Scientist: The target is a DUF4406 domain-containing protein from Bacillota: MRIYISGAITGTNDYMQRFLKAEETLKNDYSVVNPAVVCSMLPINFTHSEYMDVCLVLLEKCDSIYMLKGWETSKGANIELTYAKNRKMNILYEENEDER

The starting binder is a nanobody: QVQLAESGGGLVQAGGSLRLSCAASGRTERIGFIGWFRQAPGKERDFVAGIIWSSGNTYYADSVKGRFTITRDNYKNTLYLQMDSLKPEDTAVYYCKGYYRESSSIFPEAVWGQGTLVTVSS

Structure prediction before any mutation:
Amino acid sequence: MRIYISGAITGTNDYMQRFLKAEETLKNDYSVVNPAVVCSMLPINFTHSEYMDVCLVLLEKCDSIYMLKGWETSKGANIELTYAKNRKMNILYEENEDER
Amino acid sequence: QVQLAESGGGLVQAGGSLRLSCAASGRTERIGFIGWFRQAPGKERDFVAGIIWSSGNTYYADSVKGRFTITRDNYKNTLYLQMDSLKPEDTAVYYCKGYYRESSSIFPEAVWGQGTLVTVSS
């Protein structure tokens, strides 16, 4: 089972921490695709659209998506979730400790 | 393939400092993101600090911001973690983890070091 991590990156200072924490949580049950790590290794002169193109190719090769808390405010995460719904992928959401 | 070796762990008093090293060898030109994780007894492995090798951009967990500093030495292919104002809750095995590019793949590979123990006594 291959899972893609989706969440807000733009405008956040802690996104790498959140993505890496999610990867460590998921690695025991899934082969994890972490786009924050992948994108960090791409040329710095890529446009936002080119980064999104790479991310959608990564997502296409997954059977599951994991939505980080705060995804609702991210355009990229919403595009990815819409793609996942259209493909009838398994959709998981990060749980808030304050919400059961 | 990339190999990582940690060193610099030990016993230190609360309020003290320690510097960890992570020496990278093998195809080190393929290293992208690399950093430190730690695992306290009975806990999950948590992110501590990381750096994008090429740009030098750094990332820190909230629990270590202002106390820990990550740096790199490109000549020695070595990553450093300077840990200041150490607290007993910093006690853990510290692991170096690197992500590196595979030839002809968009999926990076990950490699862990063996770990180095840091014990902070009160």
């Amino acid at each position: 089972m291959r899972i893609y991590i989706s969440g807000a990156i733009t405008g956040t200072n802690d996104y790498m921490q959140r993505f890496l924490k999610a990867e460590e949580t998921l690695k025991n049950d899934y082969s994890v695709v972490n786009p924050a790590v992948v994108c960090s290794m791409l040329p710095i002169n890529f446009t936002h659209s080119e980064y999104m193109d790479v991310c959608l190719v990564l997502l296409e090769k997954c059977d599951s998506i994991y939505m980080l808390k705060g995804w609702e405010t991210s355009k990229g995460a919403n595009i990815e979730l819409t793609y996942a719904k259209n493909r009838k992928m398994n959709i998981l959401y990060e749980e808030n400790e304050d919400e059961r | 393939q990339v190999q990582l070796a940690e060193s610099g762990g030990g016993l230190v008093q609360a309020g003290g400092s320690l510097r960890l090293s992570c020496a990278a060898s093998g195809r080190t030109e393929r290293i992208g993101f690399i950093g430190w994780f730690r695992q306290a007894p009975g806990k999950e492995r948590d992110f501590v600090a990381g750096i994008i090798w090429s740009s030098g951009n750094t990332y820190y967990a909230d629990s270590v911001k202002g106390r820990f500093t990550i740096t790199r030495d490109n000549y020695k292919n070595t990553l450093y973690l300077q840990m200041d104002s150490l607290k007993p809750e910093d006690t853990a095995v510290y692991y170096c983890k690197g992500y590196y590019r595979e030839s002809s793949s968009i999926f990076p590979e990950a490699v862990w070091g063996q770990g180095t123990l840091v014990t902070v006594s009160s």

Numbering each chain sequentially, how does it sit?

Colleague: The binder's F33, F37, F47 and Y99 gather around the target's helical L20, while K97 pairs with nearby E23 and E24. Binder CDR3 residues 106 to 108 reach across to the target's V33, V38, M41, L58 and K61. These structures and every mutation's effect are computational predictions, not measurements.

Scientist: Mutations are always in the binder, and the residues they contact are the target's. G32, in CDR1, grazes M41. Which direction does predicted binding move with G32→F?

Colleague: Sharply downward. No reliable complex emerges, perhaps because a ring cannot fit where glycine sits.

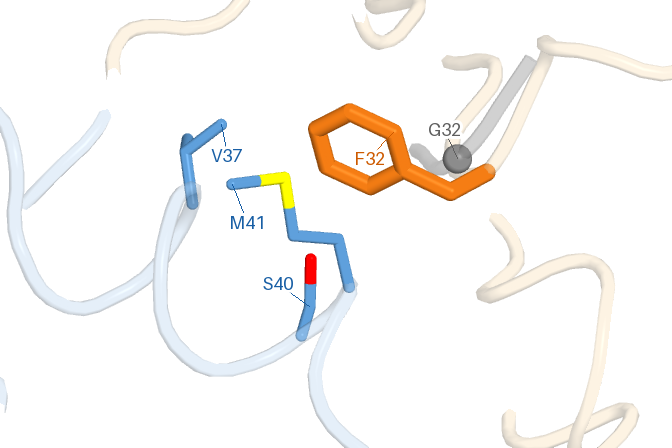
G32→F near target V37, S40 and M41, with the old side chain gray, the new one orange and target residues blue. Only one of the repeated predictions is pictured each time, with dashes for its possible hydrogen bonds; some don't hold up in repeat predictions, and the text doesn't count them.

Scientist: In CDR2, I52 rests on S40, and Y59 lies against Y15 and M16, hydrogen-bonding to Y15. In CDR3, R101 has no stable partner, and F107 covers V33, L58 and K61. Does I52→V/Y59→L/R101→K/F107→L make a weaker predicted binder?

Colleague: Yes, far weaker, with no dependable placement. Losing aromatic surface may hurt, but the mutations cannot be separated.

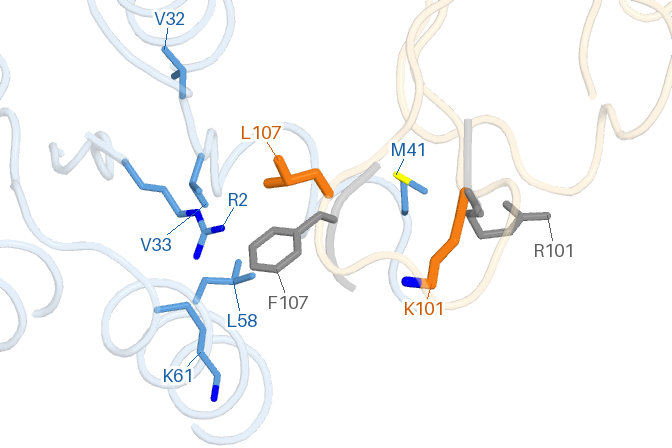
F107→L and R101→K with target V33, M41, L58 and K61.

Scientist: Does Y59→I alone, replacing the ring against Y15 and M16, compromise predicted binding relative to the baseline, our best design so far?

Colleague: Yes, it does. Isoleucine keeps M16 but loses Y15, and the D62–Q17 and I106–L58 contacts also go. Tyrosine's longer reach probably helps seat the binder.

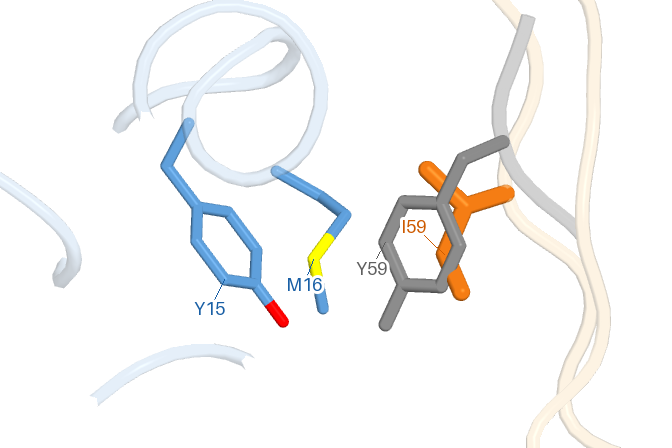
Y59→I beside target Y15 and M16.

Scientist: Y99, in CDR3, touches L20, E23 and V37 and hydrogen-bonds to E23. What happens to binding with Y99→S?

Colleague: It is predicted to deteriorate greatly, leaving the binder's position uncertain. Serine keeps a hydroxyl but is probably too short to span that patch.

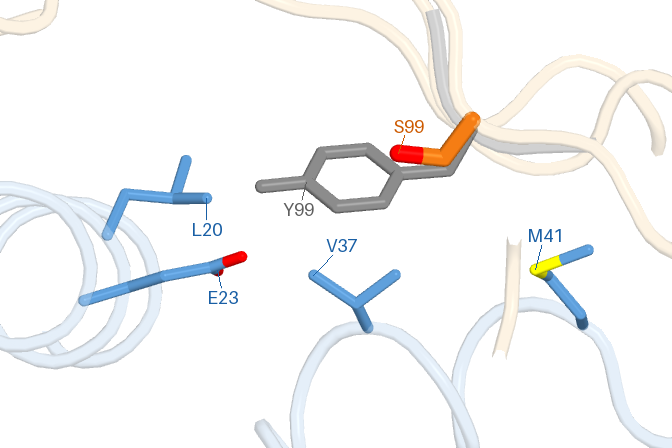
Y99→S, overlaid on the baseline pose, with target L20, E23 and V37.

Scientist: F33, in CDR1, meets M16 and L20, and I106 meets L58. Changing those along with the S40 contact and Y99, would ordering F33→Y/I52→Q/Y99→H/I106→A give me a better binder?

Colleague: No, a much worse one is predicted, without a credible docking arrangement. Each mutation shrinks a greasy contact or makes it more polar, so any could contribute.

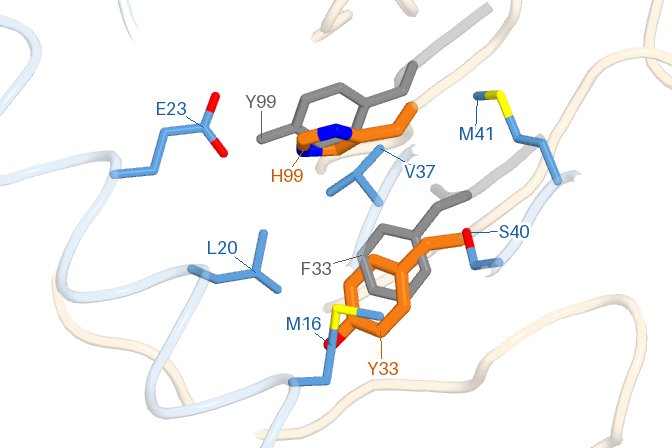
Y99→H and F33→Y with target M16, L20, E23 and V37.

Scientist: Would Y99→L, at the position bridging L20, E23 and V37, count as affinity-maturing?

Colleague: No, predicted affinity erodes badly and the complex is unresolved. Hydrophobicity alone seems insufficient, since leucine lacks both the flat ring and the hydroxyl for E23.

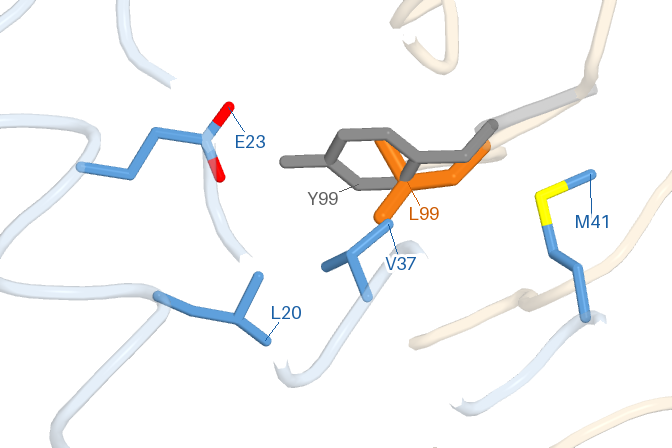
Y99→L near target L20, E23 and V37.

Scientist: K97, at the base of CDR3, forms salt bridges with E23 and E24. Which way does predicted binding move with K97→R?

Colleague: Downward. Arginine keeps both bridges, so the contacts don't explain it. Its bulkier tip may fit less comfortably.

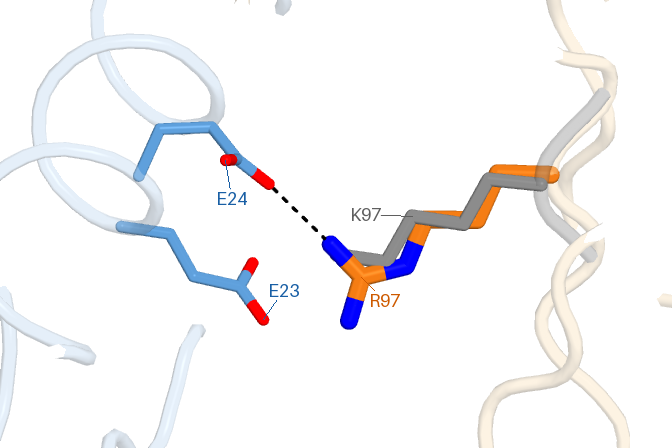
K97→R facing target E23 and E24.

Scientist: Does I52→T, at the contact with S40, weaken predicted binding?

Colleague: No, it strengthens it, and this becomes the baseline. Threonine hydrogen-bonds to the S40 backbone, and A61–Q17, I106–K61 and F107–R2 contacts appear, binder residue first. A smaller side chain may let the whole face settle closer.

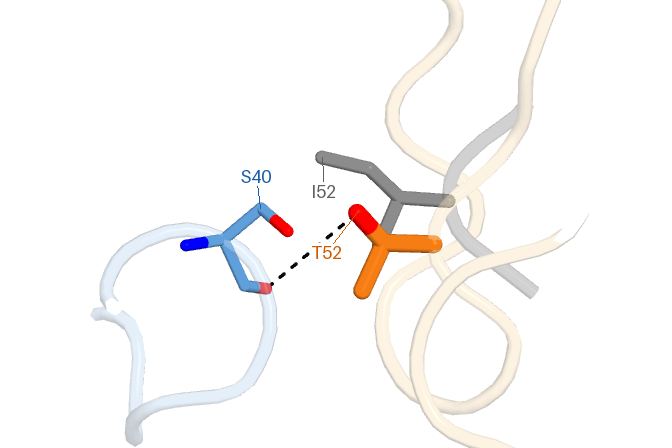
I52→T beside target S40.

Scientist: K97 still pairs with E23 and E24, and lies near the like-charged K27. Does K97→D compromise predicted binding?

Colleague: Yes, severely, and no convincing pose remains. Aspartate gives up the salt bridges and probably repels both glutamates.

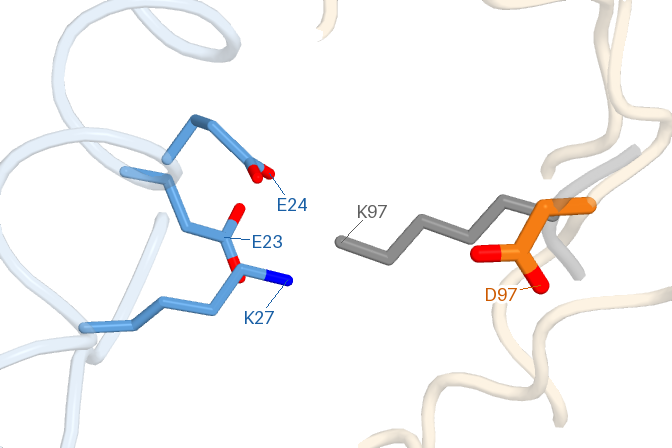
K97→D with target E23, E24 and K27.

Scientist: T52 bonds to the S40 backbone, S55 in CDR2 brushes I44, K97 holds the glutamates, and I106 touches L58 and K61. What happens with T52→N/S55→R/K97→R/I106→V?

Colleague: Predicted binding deteriorates greatly. N52 keeps the bond, while R55 lies against S40 and I44 and hydrogen-bonds to Y51 and the S40 and L42 backbones. But R97 loses E23, V106 loses K61, and the binder's F37 and E44 release E24 and T25. Gains at one edge may come at the other's expense.

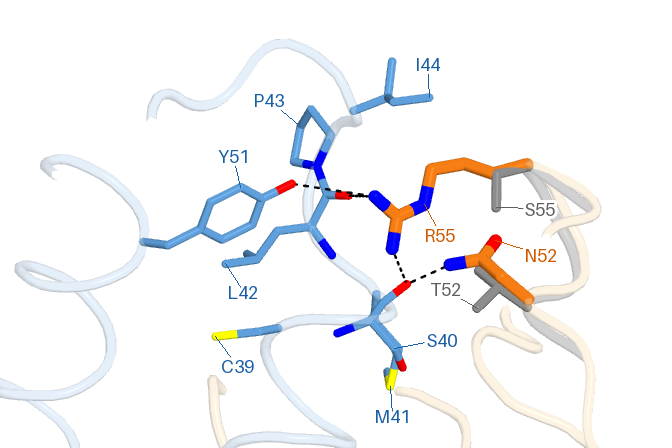
S55→R and T52→N with target S40, L42, I44 and Y51.

Scientist: Would ordering K97→R alone on this baseline, still facing E23 and E24, give me a better binder?

Colleague: No, a worse one is again predicted. The bridges and proximity to K27 persist, suggesting that shape matters as well as charge.

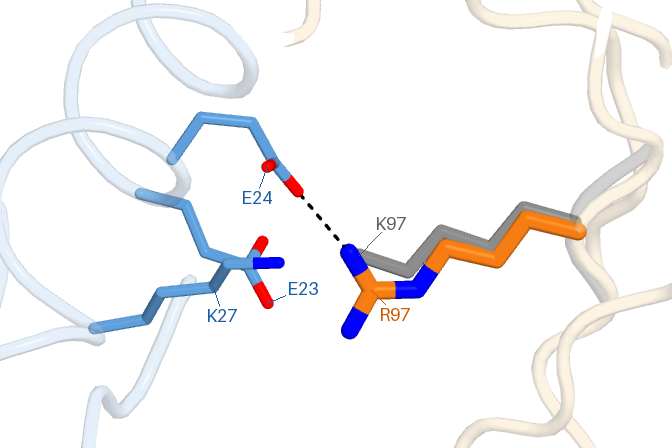
K97→R with target E23, E24 and K27.

Scientist: E109, in CDR3, has no lasting target contact. Is E109→P affinity-maturing?

Colleague: Yes, predicted affinity rises, and we carry it forward. Proline finds no partner either, and R101 stops leaning on M41, so contacts don't explain the gain. Stiffening the loop beside P108 or removing a negative charge might.

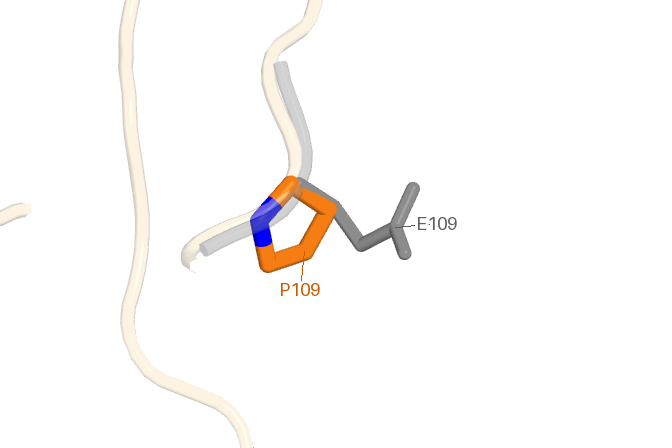
E109→P, with no target residue close enough to draw.

Scientist: F33 now touches M16, L20 and M41, and Y99 retains L20, E23 and V37. F107 covers R2, V33, L58 and K61, and P108 meets V38 and M41. Where does predicted binding go with F33→L/Y99→I/F107→R/P108→S?

Colleague: Far downward, with no trustworthy arrangement. Much of the nonpolar face changes together, so no single mutation takes the blame.

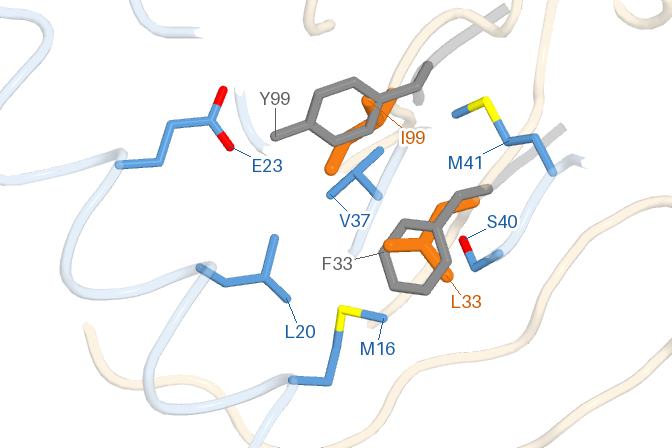
F33→L and Y99→I with target M16, L20, E23, V37 and M41.

Scientist: Does G32→W, at the glycine skimming M41, make a weaker predicted binder?

Colleague: Yes, far weaker, and it finds no settled position. As with phenylalanine, the ring may crowd the site, or CDR1 may need glycine's flexibility.

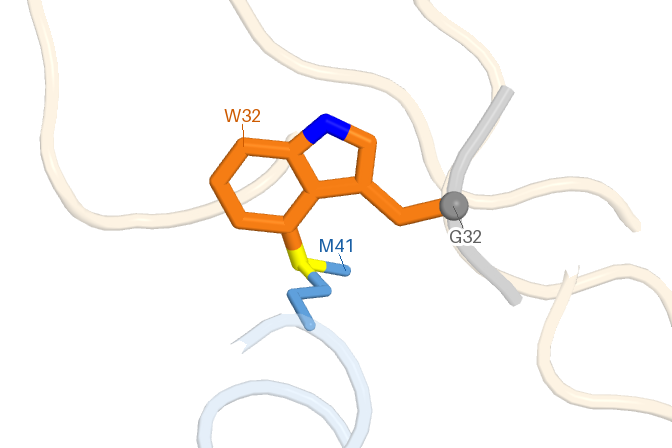
G32→W beside target M41.

Scientist: R101 now hydrogen-bonds to the M41 backbone. Does R101→K compromise predicted binding?

Colleague: Yes, drastically, and the docking becomes unreliable. The charge is unchanged, so arginine's reach and hydrogen-bonding geometry probably matter.

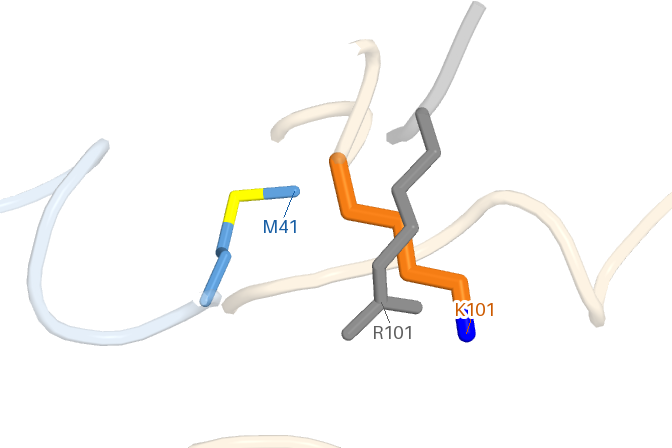
R101→K, overlaid on the baseline pose, near target M41.

Scientist: Y59 lies against Y15 and M16, K97 pairs with the glutamates, Y99 spans L20 to V37, and R101 holds M41. What happens with Y59→L/K97→E/Y99→L/R101→N?

Colleague: Predicted binding falls steeply, without a well-defined complex. Y99→L was damaging alone earlier, and E97 likely adds repulsion, though their shares here are unknown.

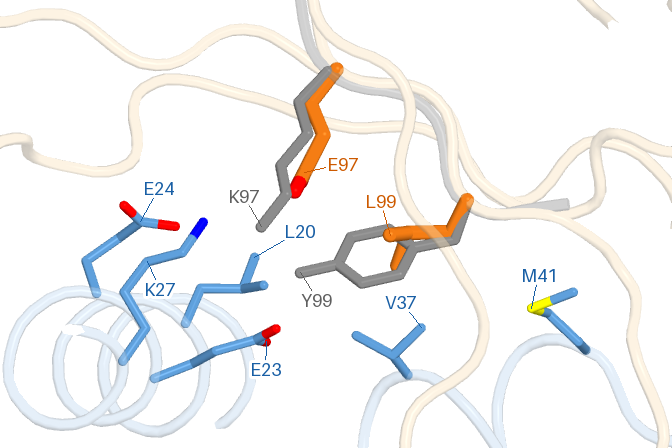
Y99→L and K97→E, overlaid on the baseline pose, with target L20, E23, E24 and V37.

Scientist: Y99 has the acidic E23 among its partners. Would ordering Y99→R give me a better binder?

Colleague: No, the prediction is much worse, with no secure placement. Arginine could pair with E23, but probably cannot replace the ring against L20 and V37.

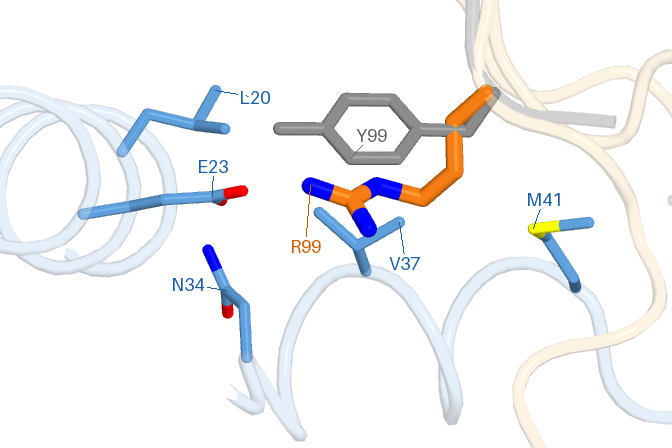
Y99→R, overlaid on the baseline pose, with target L20, E23 and V37.

Scientist: In CDR2, T52 now only grazes S40, N57 brushes I44, and S54 has no regular partner. Nor does S104 in CDR3. Is T52→A/S54→R/N57→T/S104→G affinity-maturing?

Colleague: Yes, predicted affinity improves, making this the baseline. A52 nestles against S40, the other new residues make no persistent contact, and the binder's D46 loses a salt bridge to K21. Credit cannot be assigned, but position 52 apparently needs no hydroxyl.

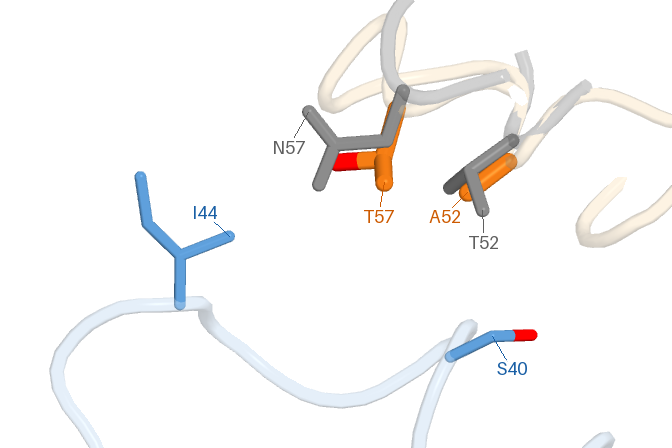
T52→A and N57→T with target S40 and I44.

Scientist: Which design is best overall?

Colleague: That one, carrying I52→A/S54→R/N57→T/S104→G/E109→P relative to the start. It is predicted to bind far better, with a confidently modelled interface.

Its sequence is: QVQLAESGGGLVQAGGSLRLSCAASGRTERIGFIGWFRQAPGKERDFVAGIAWRSGTTYYADSVKGRFTITRDNYKNTLYLQMDSLKPEDTAVYYCKGYYRESGSIFPPAVWGQGTLVTVSS

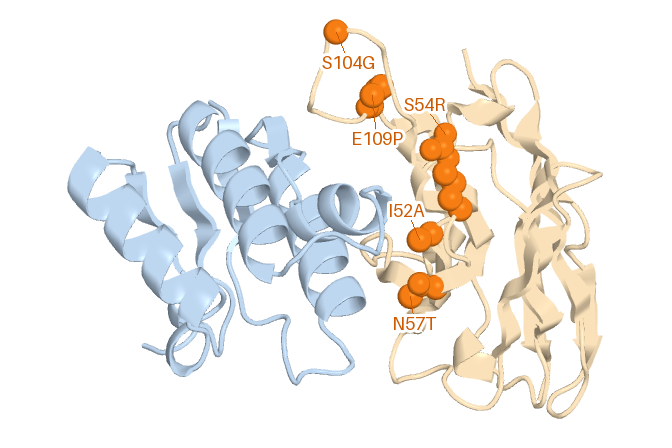
The final complex, with the target pale blue, the binder pale orange and side chains differing from the start as orange spheres.

Scientist: So what does this target want from a binder?

Colleague: The predictions favor an aromatic face over its helices: binder F33, F37 and F47 around target L20, Y59 against Y15 and M16, and especially Y99 across L20, E23 and V37. They favor lysine at 97 for the glutamates, arginine at 101 for the M41 backbone, a small residue at 52 beside S40, and proline at 109. Binder I106, F107 and P108 supply nonpolar cover toward target L58, K61 and M41, though no trial changes them individually.

They argue against large rings at 32, acids or arginine at 97, lysine at 101, and giving up either tyrosine. Even substitutions that preserve charge or add contacts can lower predicted binding here.